# Reading a nanobody interface with SinR, substitution by substitution

The starting design is a 120-residue nanobody modelled against the putative transcriptional regulator SinR from Clostridiaceae.

Target sequence, possibly a single domain: MFNKEKIIKLLSEKGWSAYKLCKKANIPQSTVSDILTGKRKNPTAETLAKIADALGVSVNEFFDNEDIPTEEKSIEKLNKTIKENKIETIAAHFEGEDFTDEDIEDIENFIRFILSKKKK

Starting nanobody: QVQLQESGGGLVQAGGSLRLSCAASGSVRIIVTADWDRQAPGKQRELVATIDGDDDTDYADSVKGRFTISRDNAKNTVYLQMNSLKPEDTAVYYCNALIRDTRGIPGIYWGQGTQVTVSS

Predicted structure:
């Protein structure tokens, strides 16, 4: 999910050393080192937010496109909603279908409507 | 593929000088940034000197005026010139560098460290 190479690419573009990142993001040098070496594979949201703010980007830029909620990822959002609401039968019927973003939104709204009728 | 190796450490009398080298080998196109850190026994690792992509440098207060960081991309090497050495400069010195490889792909690399011992 998190990809440290995105940070390294941004540092290269800005000409920033690891030390400069530490100072601009106000995070410990050891934390930056652990992230950039790969020792810390899942940095906290707080740490990533500080790094993103220092680099002038969204935290989403630190993740592979396949892991970022986007229009291309709308089907994954729907699957998460189905799993969280334990609607396994409906999910099986959607496998392999091509859905527009409008279709996904309609399906999510329908699920929410059904669940709201059940008061849960 | 890309490796960093520090050299130039050793035993030196107080008031003396040493020049540390951090040589990048492998598929190196250019060293974009570099840091020198040090760690004395029983102490936390601390920044000594940094050089960024614009050739801006910065130094720890304890070494300003005595140490100079430089970069020679023709030799793929970063240097730390250490003058007026004091016993409190005794530490293992580490380099790290942001390097673009021959394919233009950025990465950050760490060396293994070199011991500097300053006798009184």

Numbering is sequential along each chain, with no antibody scheme applied. All structures and binding effects here are computed estimates, untested by experiment.

The nanobody's CDR1 and CDR2 meet the target's Gly15–Ser17 loop and the following helix, which carries Tyr19 and Lys20. CDR3 lies against the helical residues Ile8, Lys9, Leu11, Ser12 and Leu36. The framework also takes part: Asp37 hydrogen-bonds to target Gln29, Leu47 rests on target Tyr19, and Trp110 covers target Leu36 and Thr37.

Each mutant carries one substitution in the nanobody and is compared with the template, the best design so far.

## Methionine in place of Thr50

Problem: Thr50, in CDR2, hydrogen-bonds to target Ser17 and rests against Tyr19. In the model, does methionine tighten or loosen the complex?

Solution: It tightens the modelled complex, and this mutant becomes the template. Met50 gives up the hydrogen bond and packs against target Ser17 and Lys20. Its longer, flexible side chain probably fills this space better.

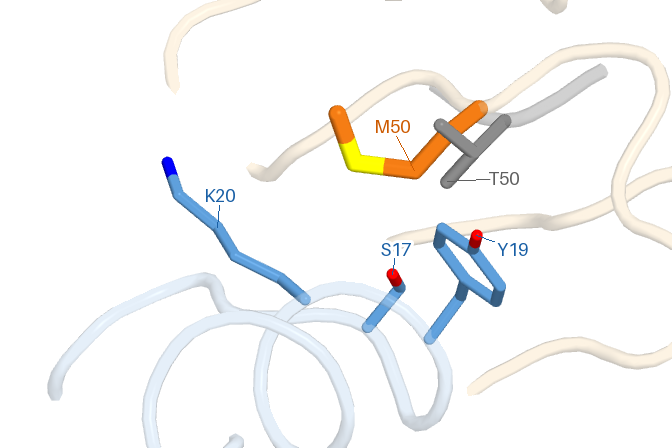
Methionine in place of Thr50 near target Ser17, Tyr19 and Lys20, with the old side chain gray, the new one orange and target residues blue. Throughout, dashed lines are the polar contacts of just the one model drawn; the text goes by what most predictions agree on, which may be fewer bonds.

## Serine in place of Asp35

Problem: Asp35, in CDR1, hydrogen-bonds to target Ser17 and the backbone of Tyr19, and also packs against Tyr19. Is the serine mutant an improvement on the template?

Solution: No, it is a large predicted step backward. Ser35 holds no steady target contact, although binder Asp58 now meets target Tyr19. Serine is probably too short to replace a carboxylate that accepts hydrogen bonds at the start of a helix.

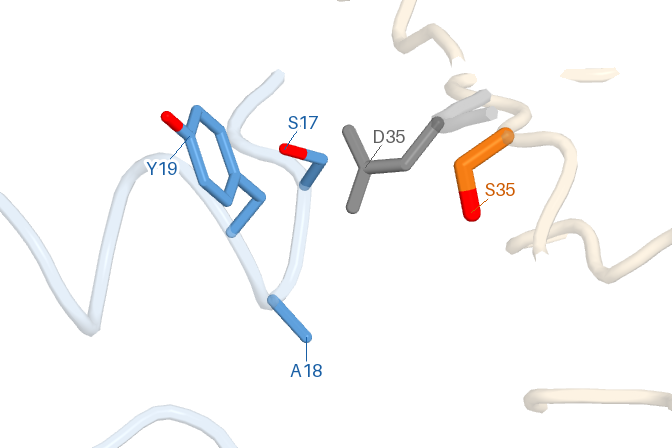
Serine in place of Asp35, with target Ser17, Ala18 and Tyr19.

## Serine in place of Thr33

Problem: Thr33, in CDR1, lies against the target's Gly15, Trp16 and Ser17. Is serine likely to harm binding?

Solution: No, it is predicted to help, and Ser33 joins Met50 in the template. It hydrogen-bonds to the backbone of target Trp16 and Ser17, while binder Val32 gains contact with Gly15. Losing the methyl group may let the hydroxyl settle closer to the loop.

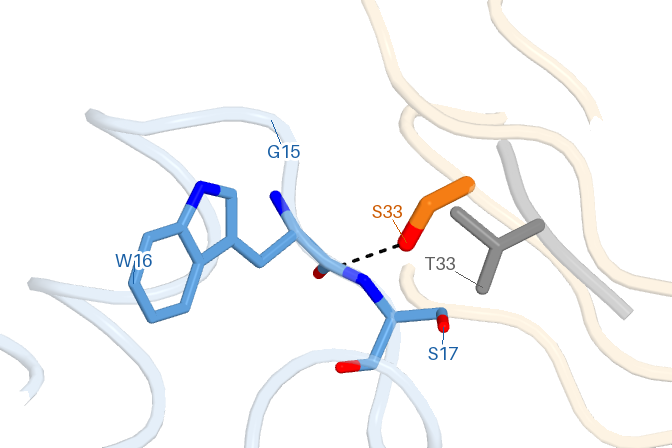
Serine in place of Thr33, with target Gly15, Trp16 and Ser17.

## Glutamine in place of Asp52

Problem: Asp52, in CDR2, forms a salt bridge with target Lys20. Does glutamine tighten or loosen the modelled complex?

Solution: The modelled complex loosens. Gln52 hydrogen-bonds to and packs against Lys20, but a neutral amide probably holds lysine less well than a carboxylate. Gains elsewhere, including a salt bridge from binder Asp58 to target Lys23, do not compensate.

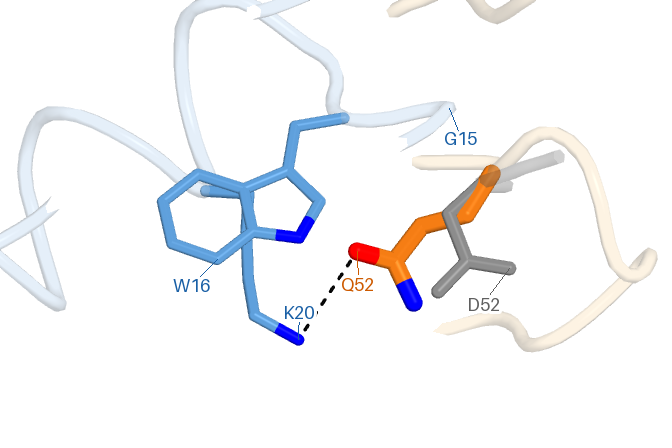
Glutamine in place of Asp52, with target Gly15, Trp16 and Lys20.

## Isoleucine in place of Ser33

Problem: Ser33 hydrogen-bonds to the backbone of target Trp16 and Ser17. Does isoleucine improve on the template?

Solution: No, predicted binding is far worse, and the model cannot place the nanobody reliably. Isoleucine has no hydroxyl and may crowd the loop. The order of serine, then threonine, then isoleucine suggests a tight, polar site.

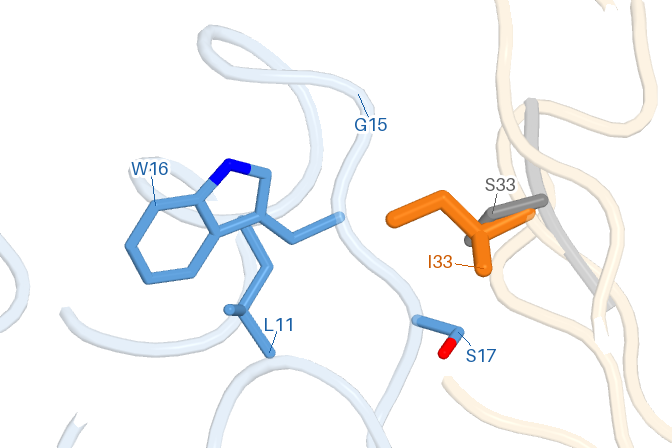
Isoleucine in place of Ser33, laid onto the template's pose, with target Leu11, Gly15, Trp16 and Ser17.

## Glutamine in place of Leu98

Problem: Leu98, in CDR3, packs against target Leu11 and Ser12. Is glutamine likely to be harmful?

Solution: Yes, the predicted harm is large. Gln98 keeps Ser12 but loses Leu11, and binder Pro106 slips off target Ile8. A polar amide seems poorly suited to this nonpolar patch.

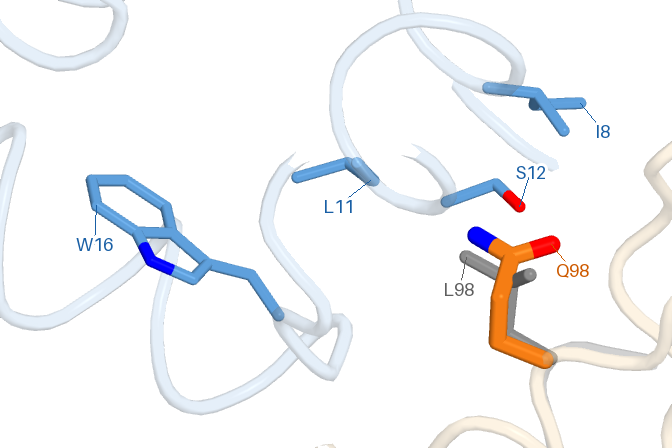
Glutamine in place of Leu98, with target Ile8, Leu11, Ser12 and Trp16.

## Arginine in place of Asp35

Problem: Asp35 accepts hydrogen bonds from target Ser17 and the Tyr19 backbone. In the model, does arginine tighten or loosen the complex?

Solution: It greatly loosens the modelled complex, and no dependable pose emerges. Arginine is long, positive and a hydrogen-bond donor. Together with the serine mutant, this suggests the site needs an acceptor with aspartate's reach.

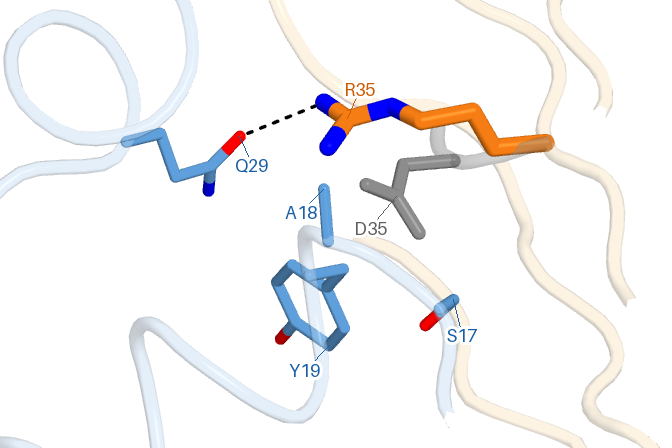
Arginine in place of Asp35, with target Ser17, Ala18, Tyr19 and Gln29.

## Methionine in place of Ile108

Problem: Ile108, in CDR3, contacts target Ile8 and Leu36. Is the methionine mutant an improvement?

Solution: No, it is predicted to be on par, so the template keeps isoleucine. Met108 holds Ile8 but loses Leu36, while binder Asp58 picks up target Tyr19. Another nonpolar side chain of similar size apparently serves.

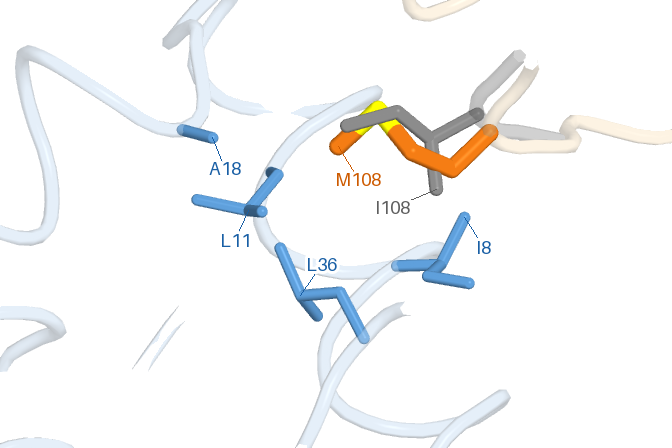
Methionine in place of Ile108, with target Ile8, Leu11, Ala18 and Leu36.

## Lysine in place of Pro106

Problem: Pro106, in CDR3, sits against target Ile8, Lys9 and Ser12. Is lysine likely to harm binding?

Solution: Yes, severely, according to the prediction. Lys106 keeps Ser12 and forms a salt bridge with target Glu105, but loses Ile8 and Lys9. Proline's compact ring probably supplies both packing and loop rigidity, which the new charge pair cannot replace.

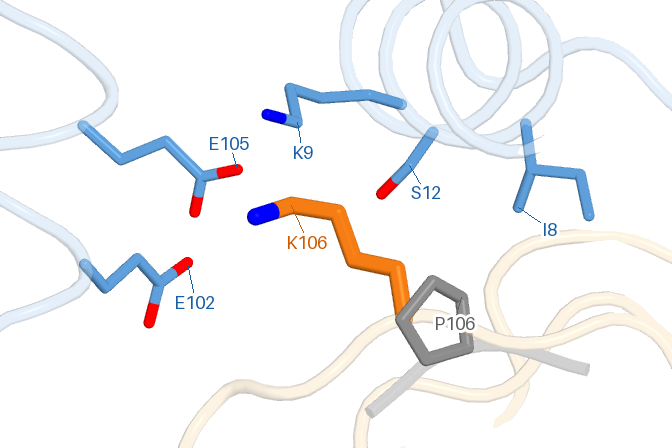
Lysine in place of Pro106, with target Ile8, Lys9, Ser12, Glu102 and Glu105.

## Asparagine in place of Ile108

Problem: Ile108 spans target Ile8 and Leu36. Does asparagine tighten or loosen the modelled complex?

Solution: It loosens the modelled complex, despite new contacts from binder Asp35 and Asp58. Asn108 keeps Ile8 and loses Leu36. Methionine loses that same contact without penalty, so the likelier cause is a polar group on a hydrophobic surface.

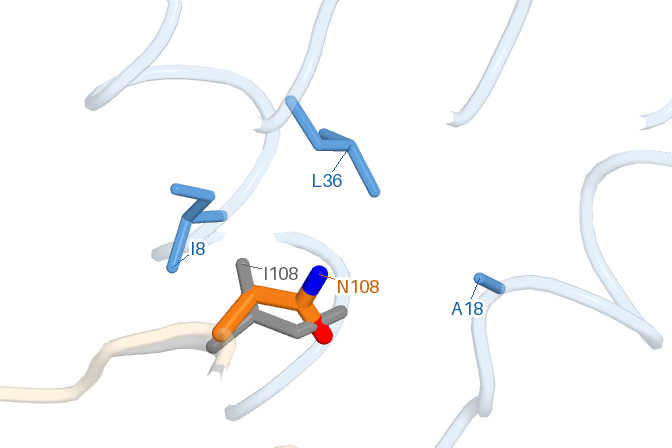
Asparagine in place of Ile108, with target Ile8, Ala18 and Leu36.

## Isoleucine in place of Gly107

Problem: Gly107, in CDR3, only grazes target Ile8. Does isoleucine improve on the template?

Solution: No, it is a predicted step backward. Ile107 also just brushes Ile8, so the contacts do not explain the loss. The loop may need a backbone shape that glycine adopts more easily.

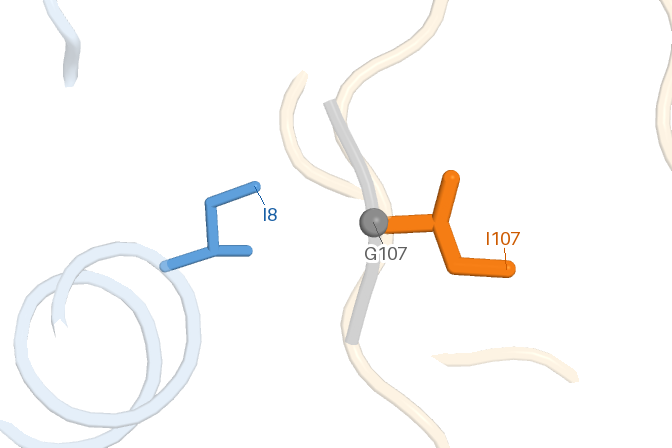
Isoleucine in place of Gly107, with target Ile8.

## Lysine in place of Arg100

Problem: Arg100, in CDR3, hydrogen-bonds to the side chain and backbone of target Ser12. Is lysine likely to be harmful?

Solution: No, it is predicted to be about neutral, and the template keeps arginine. Lys100 hardly reaches Ser12. The lost hydrogen bonds evidently contribute little, perhaps because water can replace them.

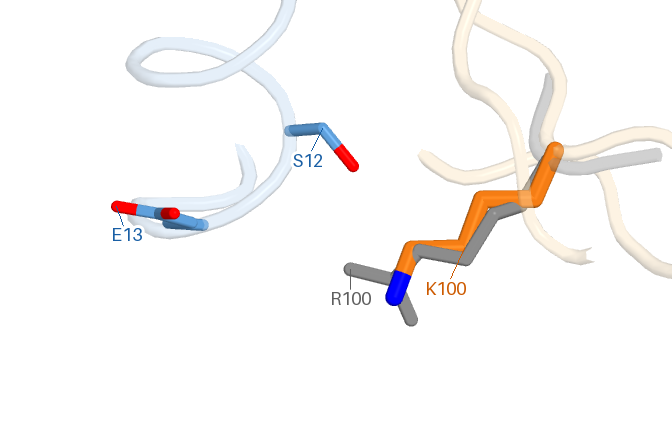
Lysine in place of Arg100, with target Ser12 and Glu13.

## Asparagine in place of Leu98

Problem: Leu98 rests on target Leu11 and Ser12. In the model, does asparagine tighten or loosen the complex?

Solution: The modelled complex loosens. Asn98 keeps Ser12, loses Leu11 and hydrogen-bonds to the backbone of target Trp16. That bond may explain why it costs less than glutamine, though it seems a poor trade for nonpolar packing.

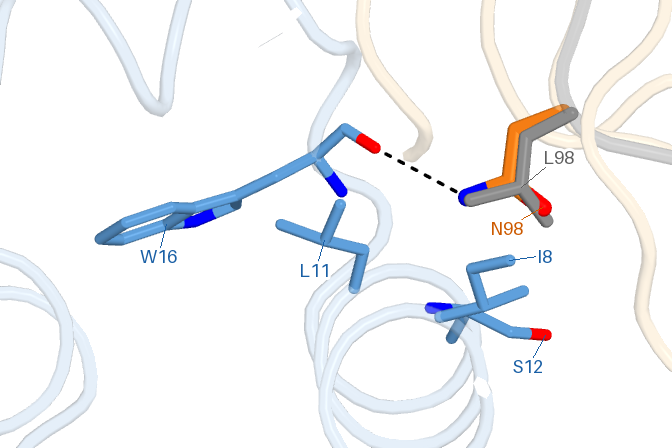
Asparagine in place of Leu98, with target Ile8, Leu11, Ser12 and Trp16.

## Lysine in place of Leu98

Problem: Leu98 offers a branched hydrocarbon to target Leu11 and Ser12. Is the lysine mutant an improvement?

Solution: No, it is predicted to be much worse, and its placement on the target is uncertain. Burying a charge against this largely nonpolar patch is probably costly.

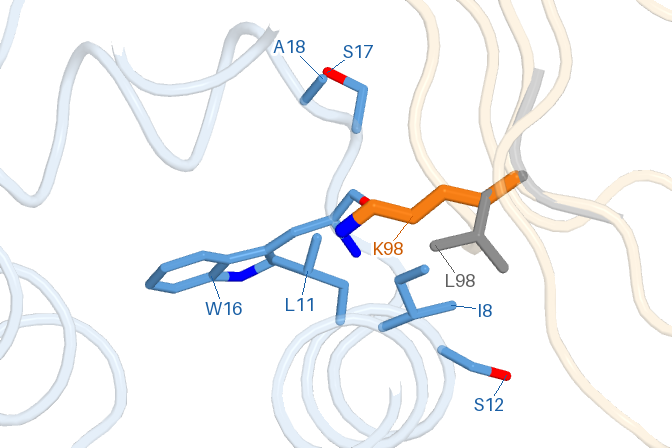
Lysine in place of Leu98, laid onto the template's pose, with target Ile8, Leu11, Ser12, Trp16, Ser17 and Ala18.

## Phenylalanine in place of Leu98

Problem: Leu98 contacts Leu11 and Ser12 on the target helix. Is phenylalanine likely to harm binding?

Solution: No, a benefit is predicted, and Phe98 enters the template. The ring reaches target Ile8, Leu11, Ser17 and Ala18, apparently filling a hollow that leucine only partly occupies. Binder Asp35 gains a hydrogen bond to the target's Ala18 backbone and binder Asp58 meets Tyr19, although Pro106 leaves target Ile8.

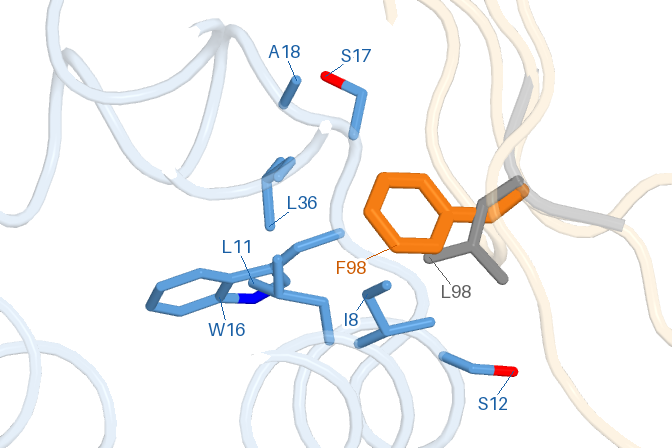
Phenylalanine in place of Leu98, with target Ile8, Leu11, Ser12, Trp16, Ser17, Ala18 and Leu36.

## Histidine in place of Phe98

Problem: Phe98 nestles among target Ile8, Leu11, Ser17 and Ala18. Does histidine tighten or loosen the modelled complex?

Solution: It loosens the modelled complex sharply, leaving no trustworthy pose. Histidine is aromatic but smaller and polar, so a ring alone seems insufficient. Every polar replacement tried here fares poorly, which points to a need for hydrophobic bulk.

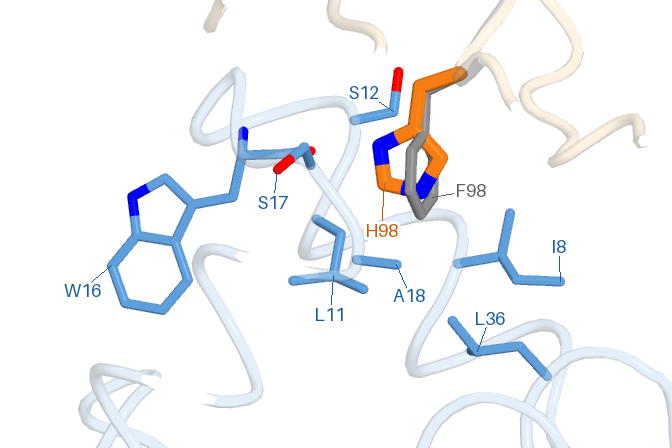
Histidine in place of Phe98, laid onto the template's pose, with target Ile8, Leu11, Ser12, Trp16, Ser17, Ala18 and Leu36.

## Glutamine in place of Pro106

Problem: Pro106 now packs against target Lys9 and Ser12. Does glutamine improve on the template?

Solution: No, predicted binding is weaker. Gln106 hydrogen-bonds to and packs against Ser12 but loses Lys9, and binder Asp58 leaves target Tyr19. As with lysine, a new polar interaction appears unable to repay the loss of proline's shape.

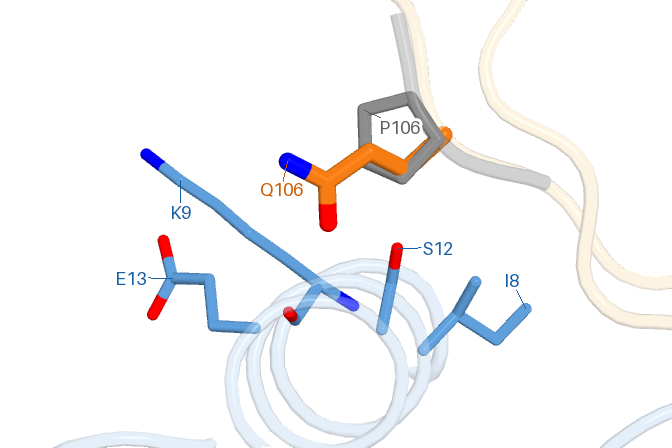
Glutamine in place of Pro106, with target Ile8, Lys9, Ser12 and Glu13.

## The resulting design

The best design combines Ser33, Met50 and Phe98. It is predicted to bind far better than the starting nanobody, and its interface is modelled with confidence.

Final nanobody: QVQLQESGGGLVQAGGSLRLSCAASGSVRIIVSADWDRQAPGKQRELVAMIDGDDDTDYADSVKGRFTISRDNAKNTVYLQMNSLKPEDTAVYYCNAFIRDTRGIPGIYWGQGTQVTVSS

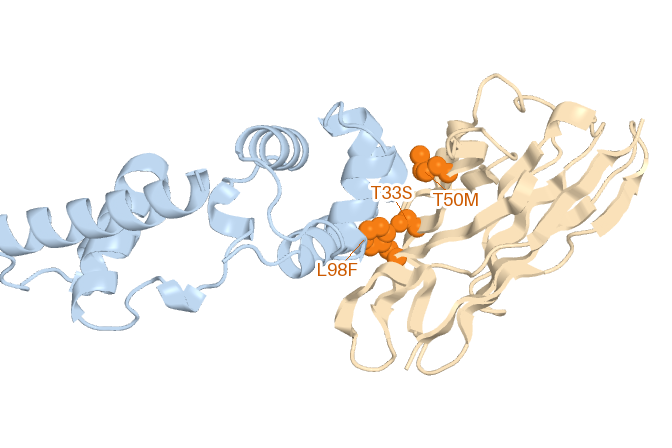
The whole final complex, with the target pale blue, the nanobody pale orange and side chains that differ from the start as orange spheres.

## What this target wants

Around the target's loop and following helix, the predictions favor closely fitted polar groups: a small serine at binder position 33 for the Trp16–Ser17 backbone, Asp35 for Ser17 and the Ala18–Tyr19 backbone, and Asp52 opposite Lys20. Between them, methionine at 50 is preferred to threonine for packing against target Ser17 and Tyr19.

On the patch around target Ile8, Leu11 and Leu36, the predictions favor nonpolar side chains: phenylalanine at binder position 98 and isoleucine or methionine at 108. Pro106 and Gly107 are worth keeping, probably for the shape of CDR3, while position 100 tolerates arginine or lysine. Binder Val32, Asp37, Leu47, Gly53, Asp58 and Trp110 also contact the target, but their importance is untested.

The models argue against bulk at 33, removing the acid at 35 or 52, and polar side chains at 98, 106 or 108. A new hydrogen bond or salt bridge is no assurance of better predicted binding when it displaces good packing.